Q: A tyrosine on one of the target's strands has the binder's helices gathered around it. What protein is this, and what else makes up the site? These are the two chains.

Target: MNAEKCLQILREIKDVAFATVDESGKPQIRIIDIMLVDSEKLYFCTARGKSFYHQLMKGSNVAITGMNKDYQMIRLNGKAHKLDEQKVWIDRIFKENPSMNNVYPNDSRYVLEAFCIDNGEVEFF

Starting binder: NNPFKVIEANYIAFVEKLVEVLRKKFGNIPDEKAQEVAEEARENDMSLKQVVKLFFKKLSEESPEAAEEAKKEEKSFGDDDYAALFAIIESQ

Co-folded model of the target and the binder:
């Protein structure tokens, strides 16, 4: 199994457990939706006002796990970074996830900022 | 560019533990067949469900009695059984 397939499995699960490290070095975790996987890169978004956002901005080390209904499990450790062309990436995320328009209609989507994980280690079971 | 590295060592160990747990719970198969199950799983990146199905297929080849018992056990195998297997393997 290659890395792209492992990331695509996470995209198909969509709602994954996503861990960050806060500024005191403590682990923090929540459920996050994987919004897009492309070219061995994993994309997601979060709002500027959330603790998750602040933790991503303070430190780049992240961990993800998810399990699908066929009992395939993916574990990922990597480094996340905020993308430069935010409007482009947010618009693409909404195109690939049209249901987001029900929660963030019109220009309200731009309260979200897009991030990427493009390196690290992945395991499957 | 530093792409993702796929780590397989824990999957290999997971498969070996899974086959051993299945042998203890549902019926022994020869060591050679157990090795074949583990090798086929690794070569095809098999999920927990796929390994369980392959194991019952190999068990059914041992005797007509084993085939009947494997069919009975596989028919009753549900989500709770898969979850229990995963939990047992993680505890080892």
């Amino acid at each position: 199994m290659n890395a792209e397939k492992c990331l695509q499995i996470l995209r198909e699960i969509k709602d994954v457990a996503f861990a960050t490290v806060d500024e005191s070095g403590k682990p923090q975790i929540r459920i996050i939706d994987i919004m897009l996987v492309d070219s061995e890169k994993l994309y997601f978004c979060t709002a500027r006002g959330k603790s998750f956002y602040h933790q991503l901005m303070k430190g780049s080390n992240v961990a993800i796990t998810g399990m699908n209904k066929d009992y395939q499990m993916i574990r990922l450790n990597g480094k996340a970074h905020k993308l430069d062309e935010q409007k482009v990436w947010i618009d693409r995320i909404f195109k690939e996830n049209p249901s987001m328009n029900n929660v963030y209609p019109n220009d309200s989507r731009y309260v979200l900022e897009a991030f990427c994980i493009d390196n690290g280690e992945v395991e499957f079971f | 560019n530093n792409p993702f590295k796929v780590i397989e060592a824990n999957y290999i160990a997971f498969v070996e533990k899974l086959v051993e747990v299945l042998r203890k719970k549902f019926g022994n198969i020869p060591d050679e067949k157990a090795q074949e199950v583990a090798e086929e799983a690794r070569e095809n990146d098999m999920s927990l469900k796929q390994v369980v199905k392959l194991f019952f297929k190999k068990l059914s080849e041992e005797s007509p009695e084993a085939a009947e018992e494997a069919k009975k056990e596989e028919k009753s195998f549900g989500d709770d059984d898969y979850a229990a297997l995963f939990a047992i393997i993680e505890s080892q």

A: The target is a pyridoxamine 5'-phosphate oxidase family protein from Bacillota, and the tyrosine is its Tyr71. The 92-residue minibinder also runs along the target's last strand, Gly120 to Phe125. Every structure and outcome here is a computed prediction, not a laboratory measurement. Swapped residues always belong to the binder, and the partners they touch belong to the target. Each variant is compared with the parent sequence, the best design up to that point.

Q: Ile7, in the opening loop, lies against Glu121 and Glu123. Asn10, in helix 1, hydrogen-bonds to Glu123 and touches Phe125. Gain, loss or no change from Ile7Asn with Asn10Tyr?

A: A predicted loss. Asn7 keeps the backbone hydrogen bond to Val122 but leaves both glutamates, and Tyr10 touches its partners without the hydrogen bond. Either change could be responsible.

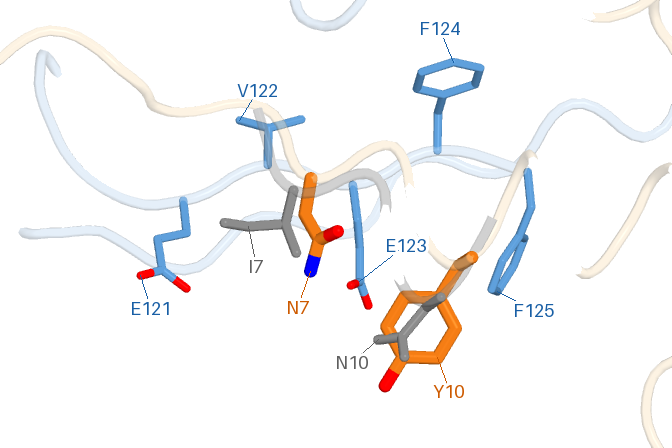
Ile7Asn and Asn10Tyr beside target Glu121 to Phe125, with old side chains gray, new ones orange and target residues blue. Dashes in these pictures mark polar contacts in a single prediction; the text counts only contacts that most of the models share.

Q: Tyr11, in helix 1, rests on Phe124 and Phe125, while Glu90, in helix 5, forms a salt bridge with Arg75. How would binding shift with Tyr11Ser and Glu90Ile?

A: It would likely weaken. Ser11 hardly reaches the phenylalanines, and Ile90 only grazes Met73. Losing aromatic packing and a charge pair together probably explains it.

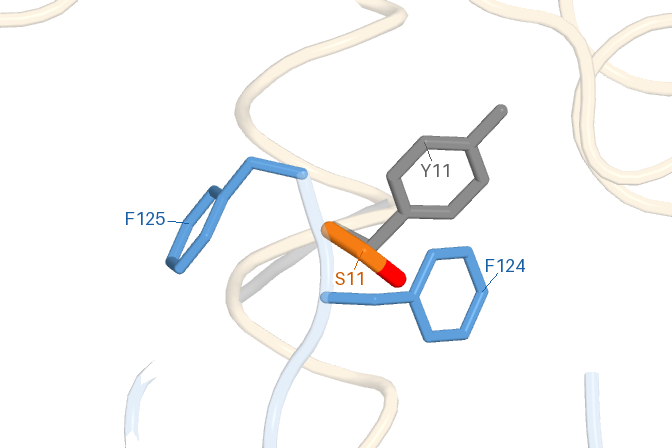
Tyr11Ser beside target Phe124 and Phe125.

Q: Asn2, in the opening loop, brushes Asp118 and Asn119, and Lys49, in helix 3, touches Asp70 and Tyr71. What do Asn2Tyr and Lys49Arg do to the strength of the complex?

A: Nothing notable is predicted, so the parent stays. Tyr2 finds no lasting partner. Arg49 gains a salt bridge with Asp70 and a hydrogen bond to the Lys69 backbone but leaves Tyr71, perhaps an even trade.

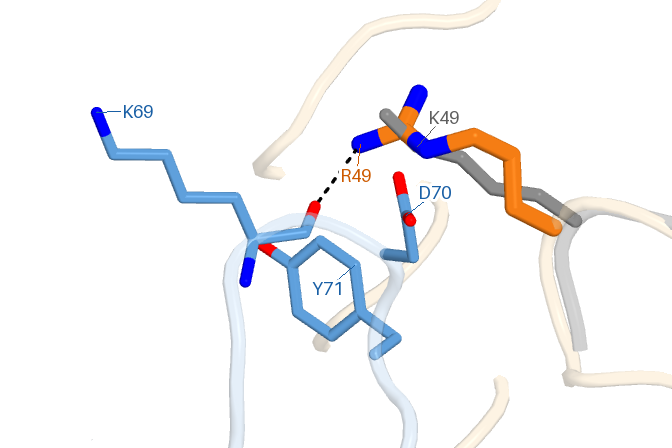
Lys49Arg beside target Lys69, Asp70 and Tyr71.

Q: Lys5 pairs its backbone with Gly120 and Val122. Asp45, in a loop, hydrogen-bonds to the Met1 backbone and touches Met1 and Phe124. After Lys5His and Asp45Met, how well does this binder bind?

A: Probably less well than before. His5 keeps the backbone pairing. Met45 touches Met1, Phe124 and the target's own Lys5 but loses the hydrogen bond. That may be the cost, as may losing a positive charge near the acidic strand.

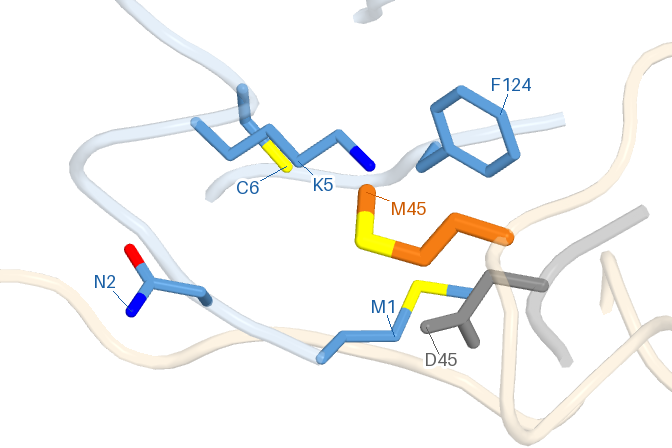
Asp45Met beside target Met1, Lys5 and Phe124.

Q: In helix 5, Tyr82 leans on Tyr71, and Phe86 covers Met67 and Met73. Will the target be bound less tightly after Tyr82Ala and Phe86Met?

A: Yes, less tightly, by prediction. Ala82 still touches Tyr71, while Met86 keeps Met73 but not Met67. Removing both rings probably leaves this nonpolar patch less well covered.

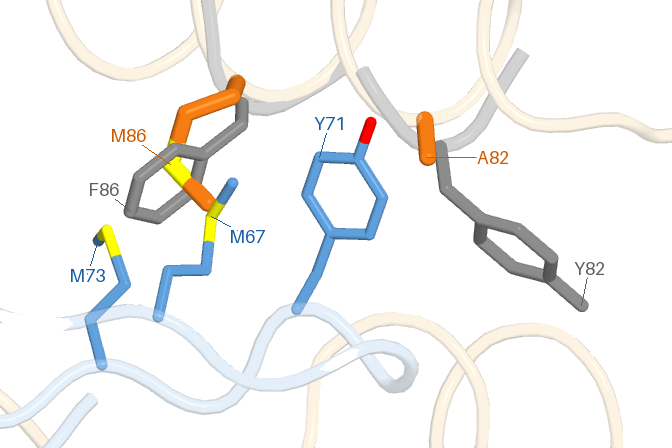
Tyr82Ala and Phe86Met beside target Met67, Tyr71 and Met73.

Q: Lys5 holds the strand through its backbone, and Tyr11 sits on Phe124 and Phe125. Gain, loss or no change from Lys5Arg with Tyr11Ala?

A: A computed loss. Arg5 adds a salt bridge with Glu121, but Ala11 makes only glancing contact with the phenylalanines. As with serine, a small side chain at 11 seems to leave them uncovered.

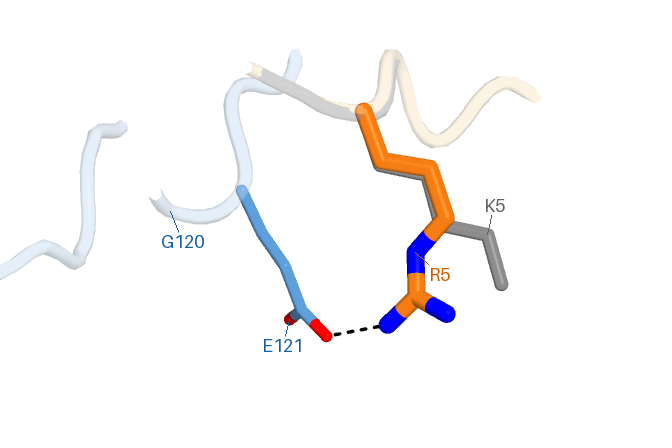
Lys5Arg beside target Gly120 and Glu121.

Q: Phe4, in the opening loop, nestles among Leu7, Leu76 and Ile117 to Glu121. Glu8, in helix 1, just reaches Phe124. How would binding shift with Phe4Thr and Glu8Gln?

A: It would likely weaken sharply, and no reliable bound arrangement emerges. Threonine is probably too small and polar to fill the phenylalanine's hydrophobic pocket, though Gln8 may contribute.

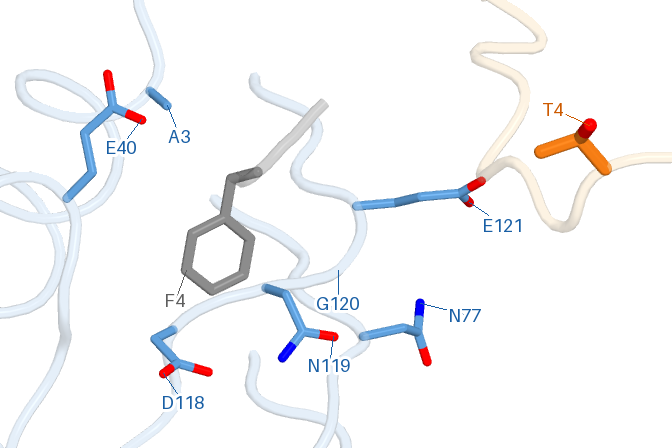
Phe4Thr, laid onto the parent's pose, near target Ala3, Glu40, Asn77 and Asp118 to Glu121.

Q: Val6, in the same loop, touches the target's Asn2, Ala3, Val122 and Phe124, and Ile7 lies across Glu121 and Glu123. What do Val6Ala and Ile7Glu do to the complex?

A: They are predicted to weaken it greatly. Ala6 retains only the target's Asn2. Glu7 keeps its backbone bond but brings a negative charge close to Glu121. Lost packing and repulsion plausibly add up.

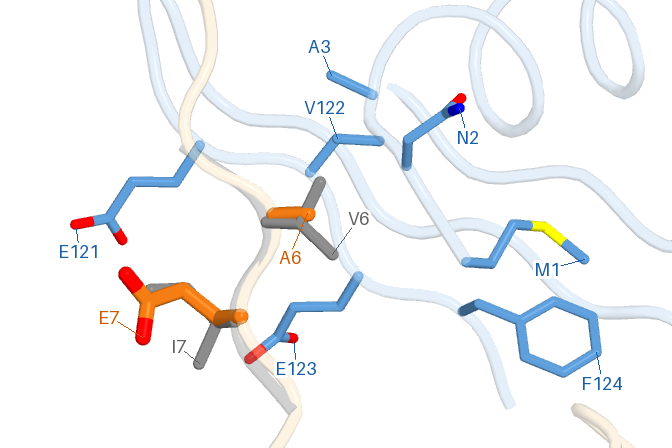
Val6Ala and Ile7Glu beside target Met1 to Ala3 and Glu121 to Phe124.

Q: In helix 5, Ala83 scarcely touches Tyr71, and Phe86 lies on Met67 and Met73. After Ala83Tyr and Phe86His, how well does this binder bind?

A: Probably better than before, and this variant becomes the parent sequence. Tyr83 reaches both Met67 and Tyr71. His86 keeps both methionines and adds a hydrogen bond to the Tyr71 backbone. Fuller packing and the new bond could each help.

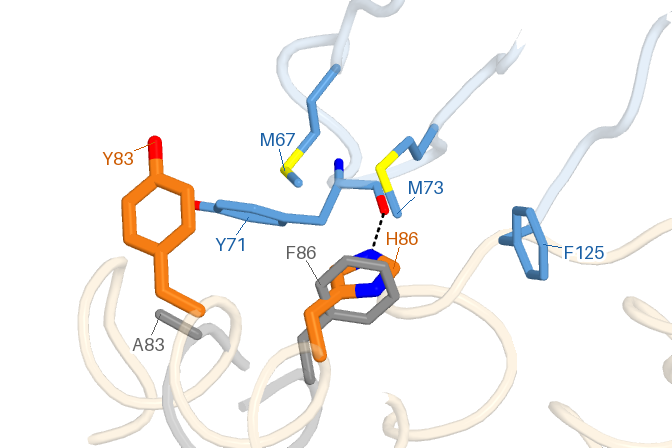
Ala83Tyr and Phe86His beside target Met67, Tyr71, Met73 and Phe125.

Q: In this parent, Phe4 touches Leu7, Glu40, Leu76 and Ile117 to Gly120, and Tyr82 still meets Tyr71. Will the target be bound less tightly after Phe4Thr and Tyr82Ile?

A: Yes, far less tightly in the prediction, again with no trustworthy placement of the binder. Phe4Thr is common to both collapses, which points to the pocket, although it never appears alone.

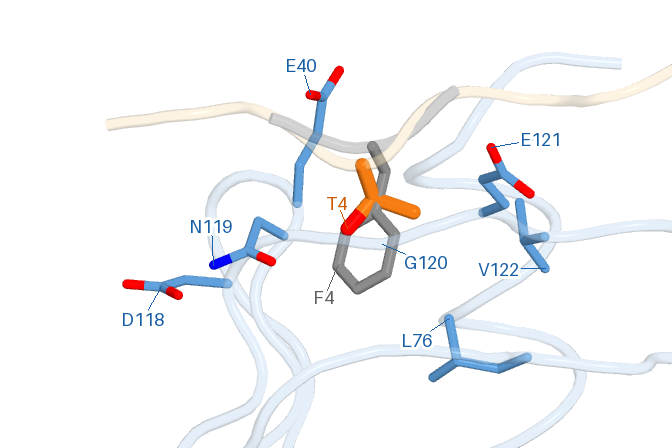
Phe4Thr near target Glu40, Leu76 and Asp118 to Val122.

Q: Asp79, in helix 5, touches and hydrogen-bonds to Tyr71, and Tyr83 spans Met67 and Tyr71. Gain, loss or no change from Asp79Glu with Tyr83Pro?

A: A large predicted loss. Glu79 still hydrogen-bonds to Tyr71, but Pro83 gives up Met67, and the binder's His86 loses both Met67 and its hydrogen bond. A proline inside the helix probably distorts it.

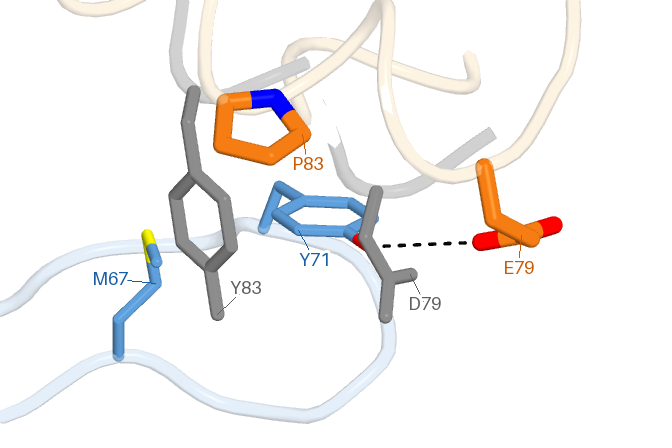
Asp79Glu and Tyr83Pro beside target Met67 and Tyr71.

Q: Lys5 makes its backbone bonds to Gly120 and Val122. How would binding shift with Lys5Arg alone?

A: It would probably not shift, and the parent is kept. The pairing persists and the Glu121 salt bridge appears, but surface charge pairs often yield little because they compete with water. This suggests that Tyr11Ala caused the earlier loss.

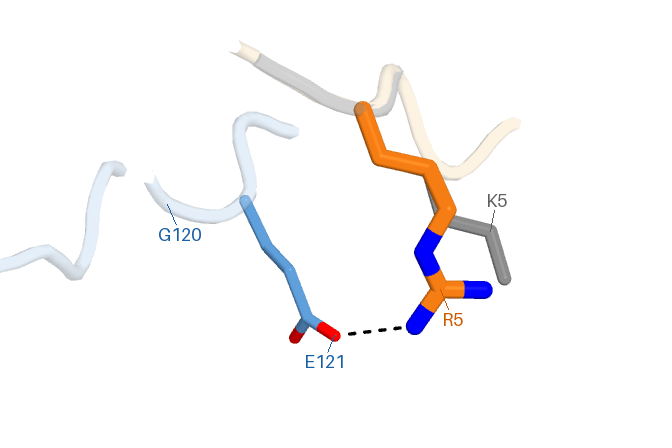
Lys5Arg beside target Gly120 and Glu121.

Q: Asp45 bonds to the Met1 backbone and touches Phe124, while Leu48, in helix 3, presses on Tyr71. What do Asp45Asn and Leu48Glu do to the complex?

A: They weaken it substantially, as modelled. Asn45 preserves the aspartate's contacts, but Glu48 nearly loses Tyr71, and the binder's His86 again loses Met67 and its hydrogen bond. A charge replacing leucine beside the ring is the likelier cause.

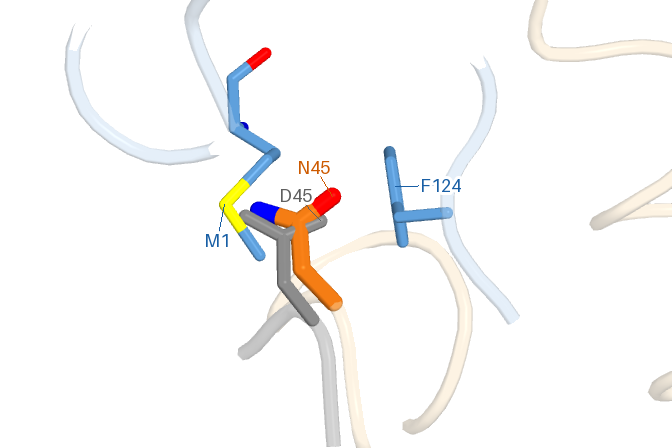
Asp45Asn beside target Met1 and Phe124.

Q: Asp79 has its hydrogen bond and side contact with Tyr71. After Asp79Pro, how well does this binder bind?

A: Probably better than before, so the swap is carried forward. Pro79 lies against Tyr71 without the hydrogen bond, so the contacts alone do not explain the gain. Proline may suit the aromatic ring, and it is generally easier to accommodate near a helix's start than further in, as at 83.

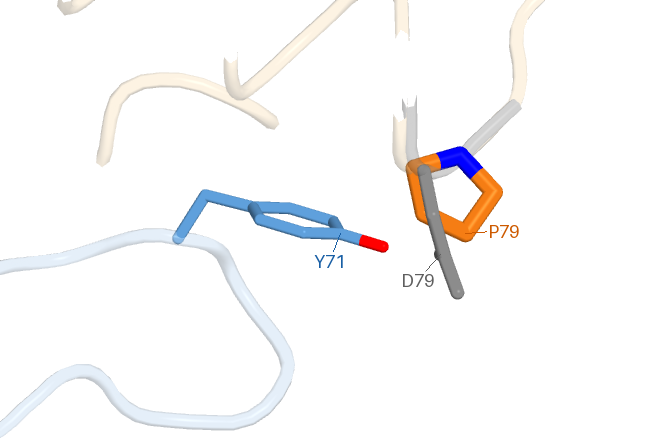
Asp79Pro beside target Tyr71.

Q: Phe14, in helix 1, rests on Phe125, and Asp45 meets Met1 and Phe124. Will the target be bound less tightly after Phe14Gln and Asp45Arg?

A: Yes, much less tightly is the expectation, with no dependable structure for the complex. Glutamine removes an aromatic partner for Phe125, and arginine puts a bulky positive group near the target's amino terminus. Either could be disruptive.

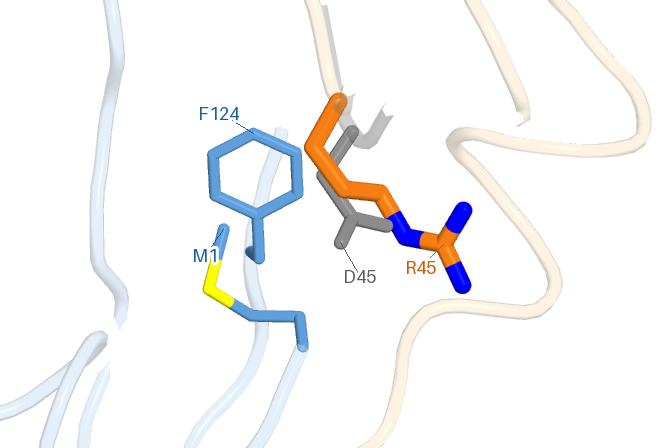
Asp45Arg near target Met1 and Phe124.

Q: Lys5 pairs with Gly120 and Val122, and Asn10 hydrogen-bonds to Glu123 and touches Phe125. Gain, loss or no change from Lys5Arg with Asn10Lys?

A: A predicted gain, and both swaps are kept. Arg5 forms a salt bridge with Glu121, and Lys10 forms one with Glu123 while still touching Phe125. Since Lys5Arg alone changed little in an earlier parent, Lys10 probably matters more, though the two may work together.

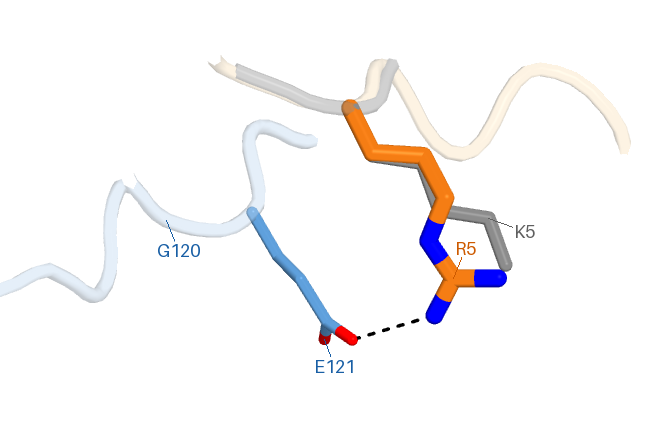
Lys5Arg beside target Gly120 and Glu121.

Q: Which design is best overall?

A: That last variant, which carries Lys5Arg, Asn10Lys, Asp79Pro, Ala83Tyr and Phe86His. It is predicted to bind far better than the starting design, with a confidently modelled interface.

Final binder: NNPFRVIEAKYIAFVEKLVEVLRKKFGNIPDEKAQEVAEEARENDMSLKQVVKLFFKKLSEESPEAAEEAKKEEKSFGPDDYYALHAIIESQ

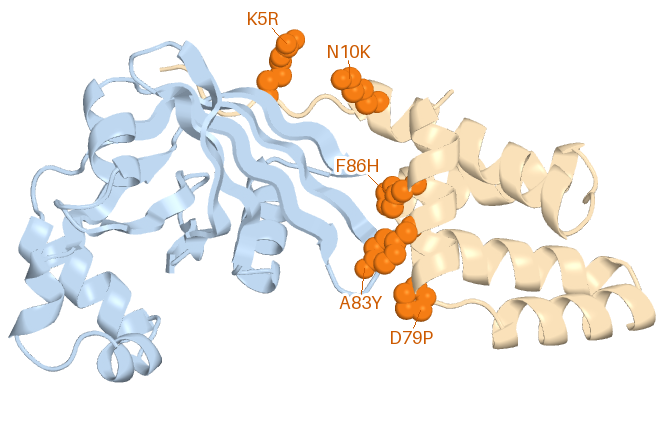
The whole final complex, with the target pale blue, the binder pale orange and side chains that differ from the start as orange spheres.

Q: What does this target want from a binder?

A: Along the target's last strand, the predictions favor a large hydrophobic ring at binder position 4, backbone pairing at 5 and 7, and branched nonpolar side chains at 6 and 7. They favor positive charges at 5 and 10, facing Glu121 and Glu123, and aromatics at 11 and 14, against Phe124 and Phe125. Around the target's Tyr71, Met67 and Met73, they favor leucine at 48, proline at 79, tyrosines at 82 and 83, and a histidine at 86 that both packs and hydrogen-bonds. Binder Asp45 and Glu90 keep their polar links to Met1 and Arg75.

The predictions argue against shrinking the aromatic side chains, putting an acid at 7 or 48, placing a long side chain at 45, or introducing proline at 83. Most of those swaps come in pairs, so their individual effects remain inferred.